# A nanobody against an antibiotic biosynthesis monooxygenase

The target was an antibiotic biosynthesis monooxygenase from Acetobacteraceae, and the binder was a nanobody of 125 residues.

Target sequence: MAGELTVIAELSIPPENREKFLEMCAYDSKHSNADEPDCHSFDVMTSNEDPNLIVLVEIYRDQAAFDVHLKTPHFQKFAEAVKTLGAKENNVRFFTRTAP

Starting nanobody: QVQLVESGGGLVQAGGSLRLSCAASGRSFSSYQFGWFRQAPGKEREFVAAINVPIGDTYYADSVKGRFTISRDNAKNTVYLQMNSLKPEDTAVYYCAAIGIYAPLTPDEEDYDYWGQGTQVTVSS

Structure prediction before any mutation:
Amino acid sequence: MAGELTVIAELSIPPENREKFLEMCAYDSKHSNADEPDCHSFDVMTSNEDPNLIVLVEIYRDQAAFDVHLKTPHFQKFAEAVKTLGAKENNVRFFTRTAP
Amino acid sequence: QVQLVESGGGLVQAGGSLRLSCAASGRSFSSYQFGWFRQAPGKEREFVAAINVPIGDTYYADSVKGRFTISRDNAKNTVYLQMNSLKPEDTAVYYCAAIGIYAPLTPDEEDYDYWGQGTQVTVSS
């Protein structure tokens, strides 16, 4: 509800690494939802217009919960995949939920 | 997109101290990791220190450990490099650089996407 932190990350991926990258996104999503009590959701989306554009929509209780996420083993494995698969972090934005 | 402006450079005697500032403008200061690099005349640019802004983890080149401290002020969107016990070999142009938080913290300059214009530090004997 009010005060929740939403993180919206937009990433581009070289076409040859797209499937492996999506597997790593799903891995990070699965463990974030399962292992982090204060990760409220972690959704992985692909663009209908650009198949190599991936968006992560992550909702956390607050900033401290996101900081915990950044220290998890599953995030560290995902971050290494971002580097090794040549993903480009186009934009990361932070929002505070005001409604519902 | 982040724009970086370094300041605080100048002339200082060996053994002295300086604090460099890297003011970040644009959106999402907390979505970046920051590094300091330096380039002495006629030499390749080299890593100095890095910080992951959200969690505060830091990383230092061996040549500056114990003398330099990287830090952040989130309210001012600024990263600092406190340089103590300065030596003539610390003379260089110092650059602030940034990379996104979804990447590992790295000393490799080719991994950084955004760069400042640099600030000159001169340490006299």
């Amino acid at each position: 509800m009010a005060g929740e932190l939403t993180v919206i990350a937009e990433l581009s991926i070289p076409p040859e690494n797209r499937e492996k990258f999506l597997e790593m996104c799903a891995y990070d999503s699965k463990h974030s939802n399962a292992d982090e009590p204060d990760c409220h959701s972690f959704d992985v989306m692909t663009s209908n217009e650009d198949p190599n554009l991936i968006v992560l929509v992550e909702i956390y209780r607050d900033q401290a919960a996101f900081d915990v996420h950044l220290k998890t083993p599953h995030f560290q494995k995902f971050a290494e995949a971002v580097k090794t698969l040549g993903a480009k972090e186009n934009n990361v934005r932070f929002f505070t939920r005001t409604a519902p | 997109q982040v724009q970086l402006v370094e300041s605080g450079g100048g002339l200082v005697q060996a053994g002295g101290s300086l604090r460099l500032s890297c003011a970040a403008s644009g959106r999402s200061f907390s979505s970046y990791q920051f590094g300091w690099f330096r380039q002495a005349p006629g030499k390749e640019r080299e890593f100095v220190a890095a910080i992951n802004v959200p969690i505060g983890d830091t990383y230092y080149a061996d040549s500056v450990k114990g003398r330099f401290t990287i830090s952040r002020d989130n309210a001012k969107n600024t990263v600092y490099l406190q340089m103590n016990s300065l030596k003539p070999e610390d003379t260089a142009v110092y650059y602030c650089a940034a990379i996104g938080i979804y990447a590992p913290l790295t000393p490799d300059e080719e991994d950084y996407d955004y760069w400042g214009q640099g600030t000159q530090v001169t340490v006299s004997s």

All structures and effects on binding were computed, and none was measured. Numbering runs sequentially along each chain, without an antibody scheme.

The starting design sat across helices and strands of the target. In CDR3, Y102 lay among target A9, L56, F75, F78, E89 and V92. Its neighbours I101 and P104 rested on helical residues, while D111 and D113 formed salt bridges with target K83 and K88. CDR2 met the target around L70, and CDR1 reached target V92 and F94. Each variant was made from the best design so far, called the template, and compared with it.

## 1. I101L

In CDR3, I101 rested against target F66, and its backbone hydrogen-bonded to target E89. The predicted effect of I101L was that binding became neither stronger nor weaker. Leucine kept both interactions, suggesting that the exact branching of this nonpolar side chain mattered little. The template was unchanged.

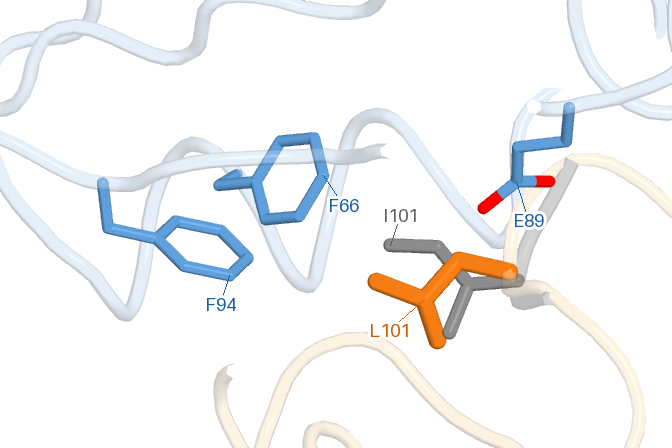
I101L beside target F66, E89 and F94, with the old side chain gray, the new one orange and target residues blue. Throughout, dashed lines are the polar contacts of just the one model drawn; a bond that most other predictions lack is treated as absent in the text.

## 2. Y102G

Y102 occupied its largely nonpolar pocket, hydrogen-bonding to target E58 and, through its backbone, to target E89. Given Y102G, predicted binding dropped sharply, and the nanobody could not be placed reliably. Removing the ring probably emptied the pocket and loosened the loop. Tyrosine stayed.

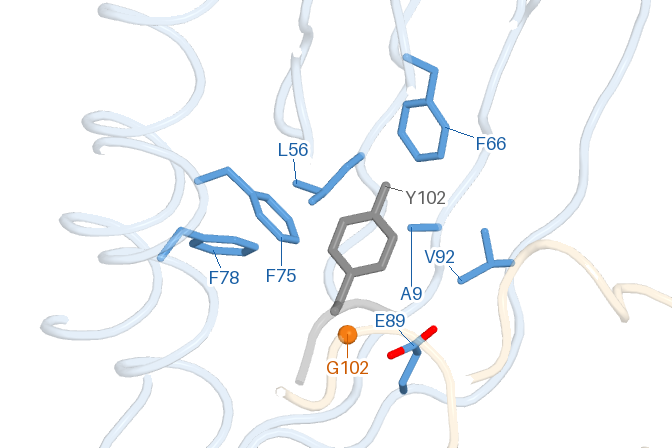
Y102G laid onto the earlier design's pose, among target A9, L56, F75, F78 and V92.

## 3. S30T

S30 in CDR1 only grazed target F94. In the S30T mutant, predicted binding was preserved. Threonine made the same marginal contact, so its extra methyl group apparently added little, and the change was not kept.

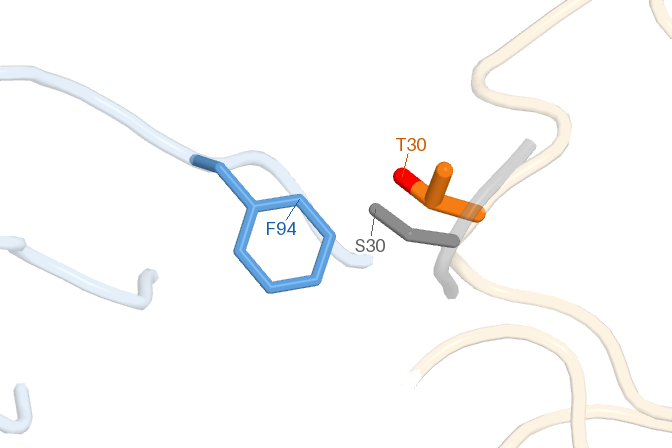
S30T beside target F94.

## 4. I55R, G100Y and I101E

In CDR2, I55 lay against target D67, L70 and K71. In CDR3, G100 brushed target E89, and I101 touched target F66. The predicted effect of the three changes was much weaker binding, with no dependable model of the complex. Arginine near target K71, a bulky ring replacing glycine, or an acid near target E89 could each have contributed. None was carried forward.

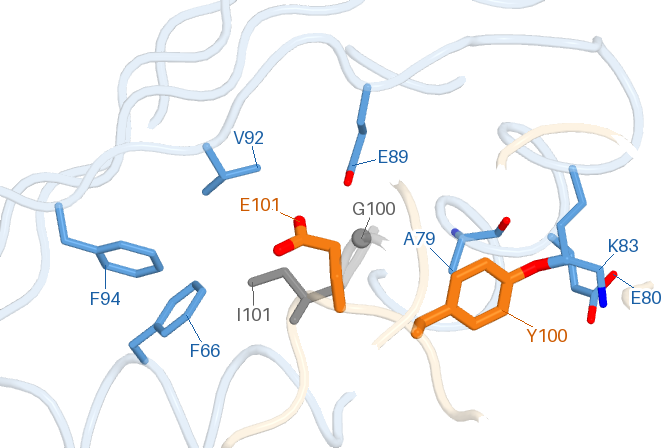
I101E and G100Y near target F66, E89, V92 and F94.

## 5. P104A

P104 in CDR3 sat on a target helix, touching A79, E80 and K83. With P104A, computed binding fell. Alanine reached only target A79, and binder S31 lost target F94, although Y102 gained packing against target E58. The smaller side chain probably covered too little of the helix. Proline was retained.

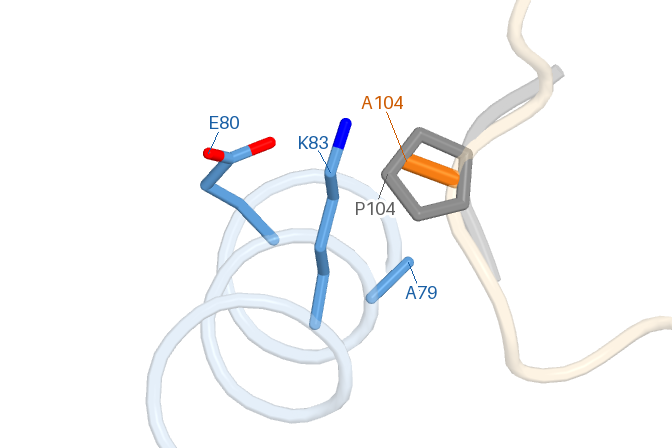
P104A against target A79, E80 and K83.

## 6. Y102T

The ring of Y102 reached target A9, L56 and F75, among other pocket residues. The Y102T mutant showed greatly diminished binding in the model. Threonine touched target F78 and E89, keeping the backbone hydrogen bond to E89 and adding another, while binder I101 gained target V92. These gains apparently could not replace the wider packing and the bond to target E58. The template stood.

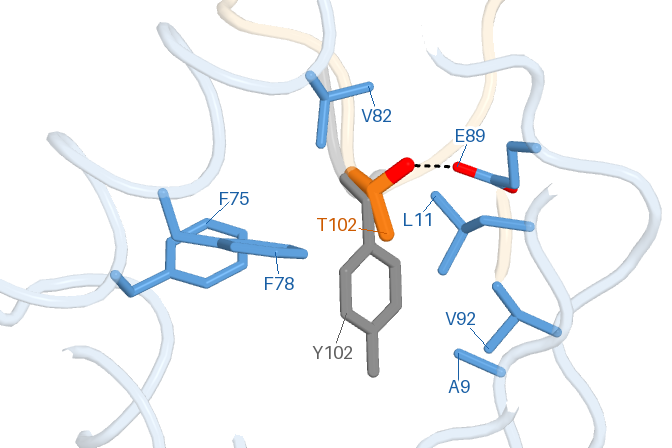
Y102T among target A9, F75, F78, E89 and V92.

## 7. Y102E

Y102 combined nonpolar packing with hydrogen bonds to two target glutamates, E58 and E89. The computed effect of Y102E was far weaker binding. No credible bound arrangement emerged, plausibly because a carboxylate suited neither the oily lining nor the neighbouring acids. The change was discarded.

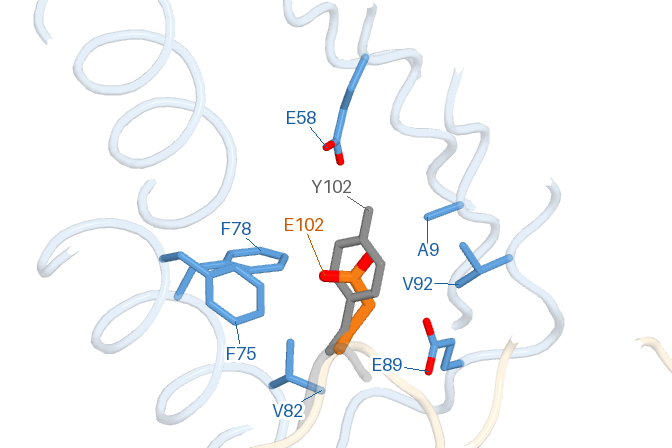
Y102E among target E58, F75, F78 and E89.

## 8. P54N

P54 in CDR2 leaned on target L70. Given P54N, predicted binding rose. Asparagine kept that contact, and binder S30 now settled against target F94. The local contacts did not explain the gain, though replacing proline may have let the loops seat better. This variant became the template.

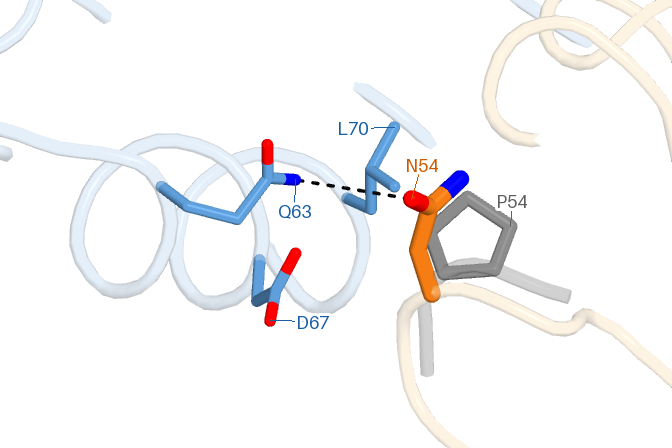
P54N near target Q63, D67 and L70.

## 9. N54A

The newly introduced N54 rested on target L70. In the N54A mutant, computed binding was diminished. Alanine only skimmed target D67 and L70, and binder S30 lost its packing on target F94. Freedom from proline was therefore insufficient, and the position seemed to need some reach. Asparagine stayed.

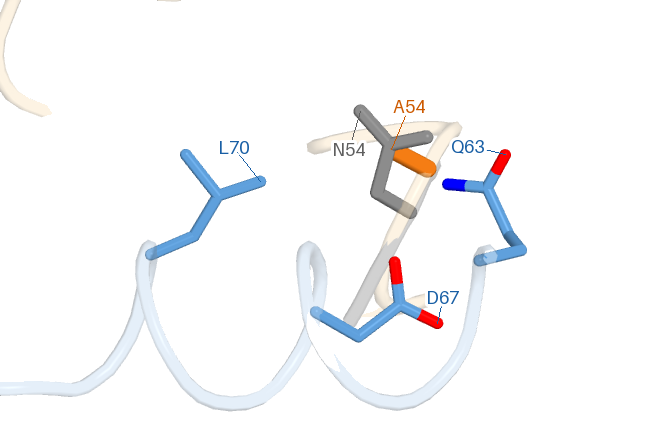
N54A near target Q63, D67 and L70.

## 10. Y102M, A103L and P104E

Y102 filled the pocket, A103 lightly touched target A79 and E89, and P104 lay on target A79, E80 and K83. Together, the changes were expected to weaken binding greatly. Methionine kept target F75, E89 and V92 but lost the other pocket contacts, including the bond to target E58. Leucine reached target V82 and K83, glutamate scarcely met the helix, and binder N54 lost target L70. Losing tyrosine was a plausible cause, though it was not isolated here. The template was kept.

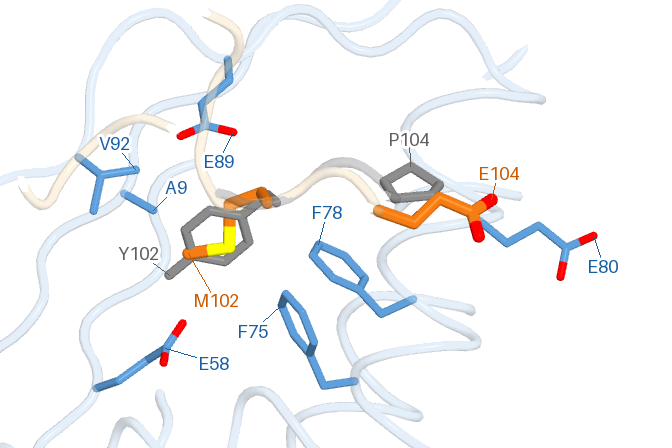
Y102M and P104E with target E58, F75, F78, E80 and E89.

## 11. I101D

In this template, I101 held target E89 through a backbone hydrogen bond. Given I101D, predicted binding dropped steeply, and the binder's position became uncertain. Since leucine had been tolerated, the likely difficulty was a negative charge near target E89 and the nonpolar F66. Isoleucine remained.

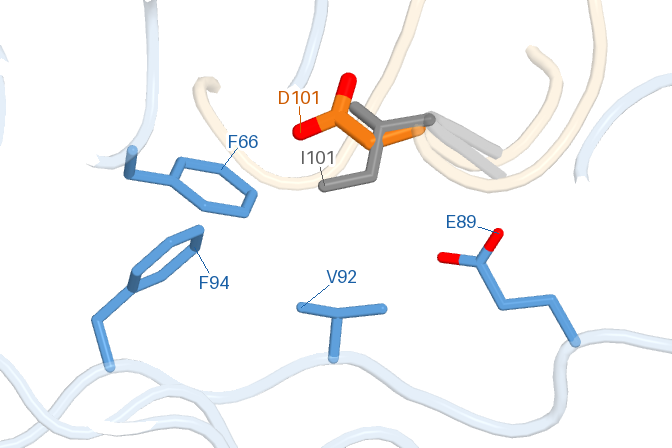
I101D near target F66, E89, V92 and F94.

## 12. A103R

A103 in CDR3 made only glancing contact with target A79 and E89. The A103R mutant had enhanced predicted binding. Arginine lay along target V82 and K83, and binder R27 gained a hydrogen bond to the backbone of target N90. Target K83 meanwhile lost its contact with binder P104 and a salt bridge with binder D108. The long side chain's added packing may have outweighed those losses. This variant became the template.

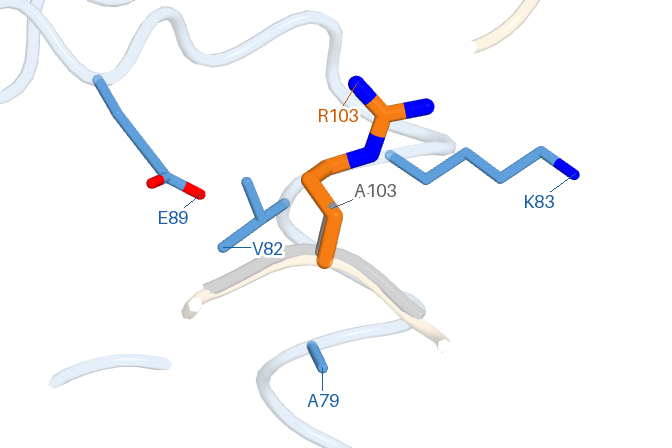
A103R with target A79, V82, K83 and E89.

## 13. S30R, S31A and P104L

In CDR1, S30 touched target F94 and S31 touched target V92, while P104 in CDR3 covered target A79 and E80. The predicted effect of the three changes was stronger binding. R30 kept F94 and hydrogen-bonded to target Q63, A31 kept V92, and L104 extended the helix contact to target Q76. Binder Y102 gained packing against target L56 and E58, although R27 lost its bond to target N90 and R103 came close to the like charge of target K83.

Broader coverage of the target probably helped, but no single change could be credited. All three entered the template.

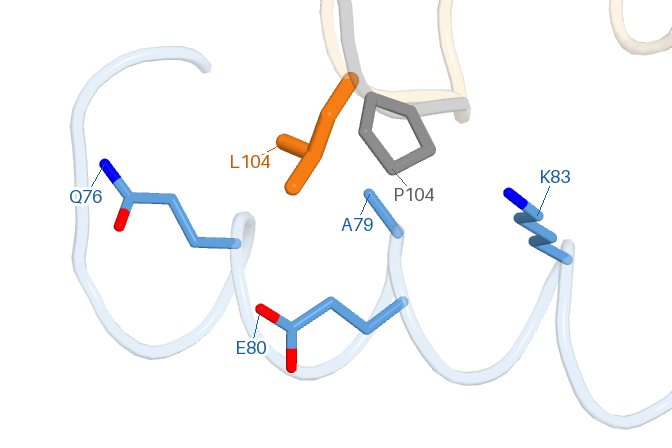
P104L against target Q76, A79, E80 and K83.

## 14. N54K

By now N54 hydrogen-bonded to target Q63 as well as touching target L70. Given N54K, computed binding fell markedly. Lysine kept the bond but exchanged L70 for packing against target Q63, F66 and F94. Binder I55 also lost L70, and R27 and S28 lost interactions with target N91 and F94. The long, charged side chain probably displaced both loops, a cost that a new salt bridge from binder D57 to target K71 did not repay. Asparagine was retained.

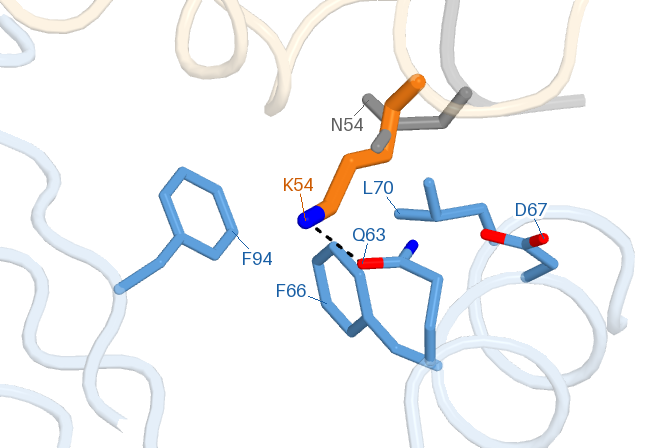
N54K among target Q63, F66, L70 and F94.

## 15. I101V

I101 now rested on target L70, still bonded through its backbone to target E89. In the I101V mutant, predicted binding was preserved. Valine kept both interactions and touched target F66, while binder R30 traded its hydrogen bond to target Q63 for simple contact. The site again seemed to accept a similar aliphatic residue. The template was unchanged.

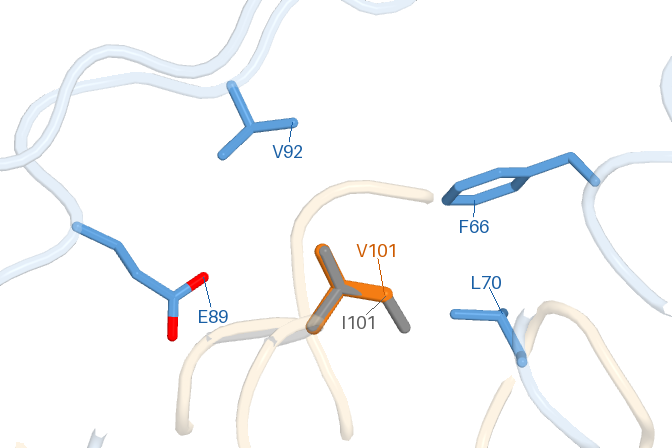
I101V with target F66, L70, E89 and V92.

## 16. R30S, A31L and R103A

R30 engaged target Q63 and F94, A31 touched target V92, and R103 lay along target V82 and K83. The modelled effect of the combined changes was much weaker binding. Serine and alanine kept only faint contacts, with target F94 and A79 respectively, while leucine covered target V92 and F94. Binder N54 lost its bond to target Q63, and S28 lost target F94. A restored salt bridge from binder D108 to target K83 did not compensate.

R103A reversed an earlier gain and probably contributed, but the CDR1 changes could not be assessed separately. None was adopted.

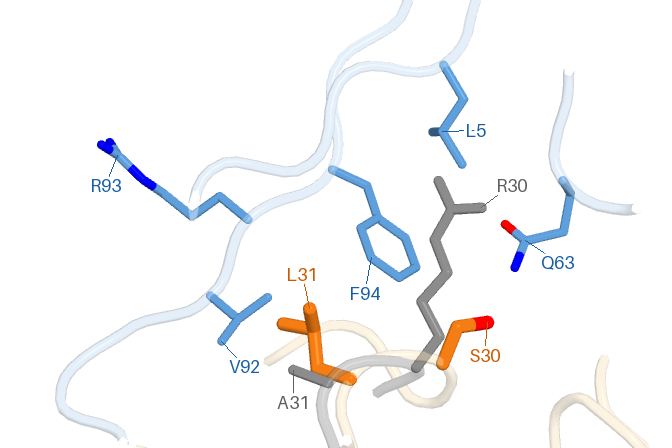
A31L and R30S near target Q63, V92 and F94.

## 17. R103Y

R103 lay against target V82 and K83, despite sharing the lysine's charge. Given R103Y, predicted binding dropped. Tyrosine kept both contacts and hydrogen-bonded to the backbone of target A87, and the salt bridge from binder D108 to target K83 returned. However, binder R30 lost its bond to target Q63, and R27 lost packing on target N91. The local contacts did not account for the decline, though a rigid ring may have disturbed the distant CDR1 fit. Arginine stayed.

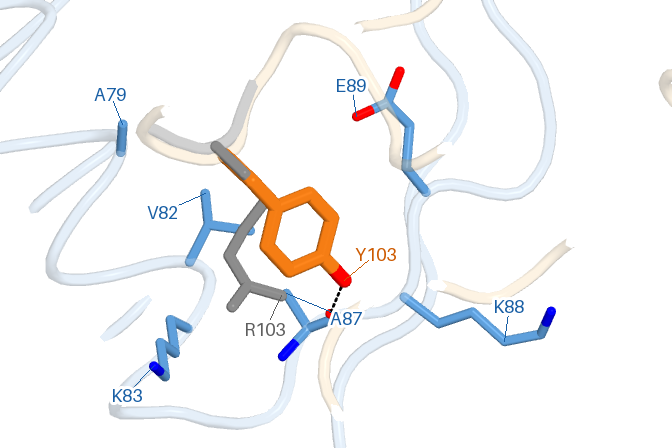
R103Y with target V82, K83, A87 and E89.

## What the target favors

The best design was variant 13, carrying S30R, S31A, P54N, A103R and P104L. It was predicted to bind far better than the start, with a confidently modelled interface.

Final nanobody: QVQLVESGGGLVQAGGSLRLSCAASGRSFRAYQFGWFRQAPGKEREFVAAINVNIGDTYYADSVKGRFTISRDNAKNTVYLQMNSLKPEDTAVYYCAAIGIYRLLTPDEEDYDYWGQGTQVTVSS

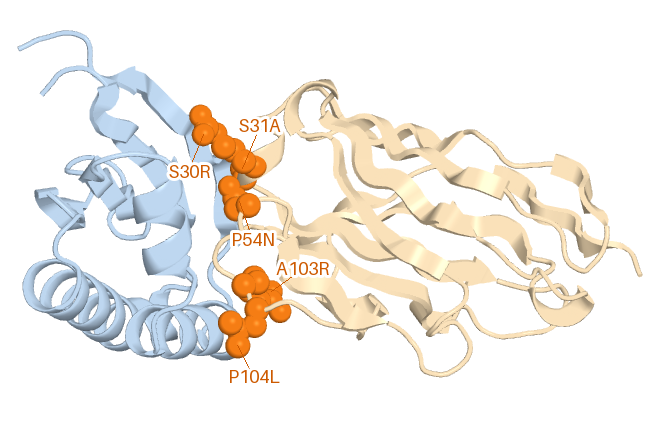
The whole final complex, with the target pale blue, the binder pale orange and side chains that differ from the start as orange spheres.

Above all, the predictions favored tyrosine at binder position 102, filling the pocket of target A9, L56, F75, F78 and V92 and bonding to target E58. Position 101 suited isoleucine, leucine or valine, with its backbone bonded to target E89. Arginine at 103, along target V82 and K83, outperformed alanine and tyrosine. Position 104 appeared to need enough nonpolar bulk to cover the helix around target A79 and E80.

Outside CDR3, the predictions favored a medium-sized asparagine at binder position 54, between target Q63 and L70. R30 and A31, against target Q63, F94 and V92, were supported only as a group with L104.

The choices to avoid, by these predictions, were acids at binder positions 101 and 102, small residues at 102, alanine at 54 or 104, and lysine at 54. An extra hydrogen bond or salt bridge was no assurance of better predicted binding when contacts elsewhere were lost.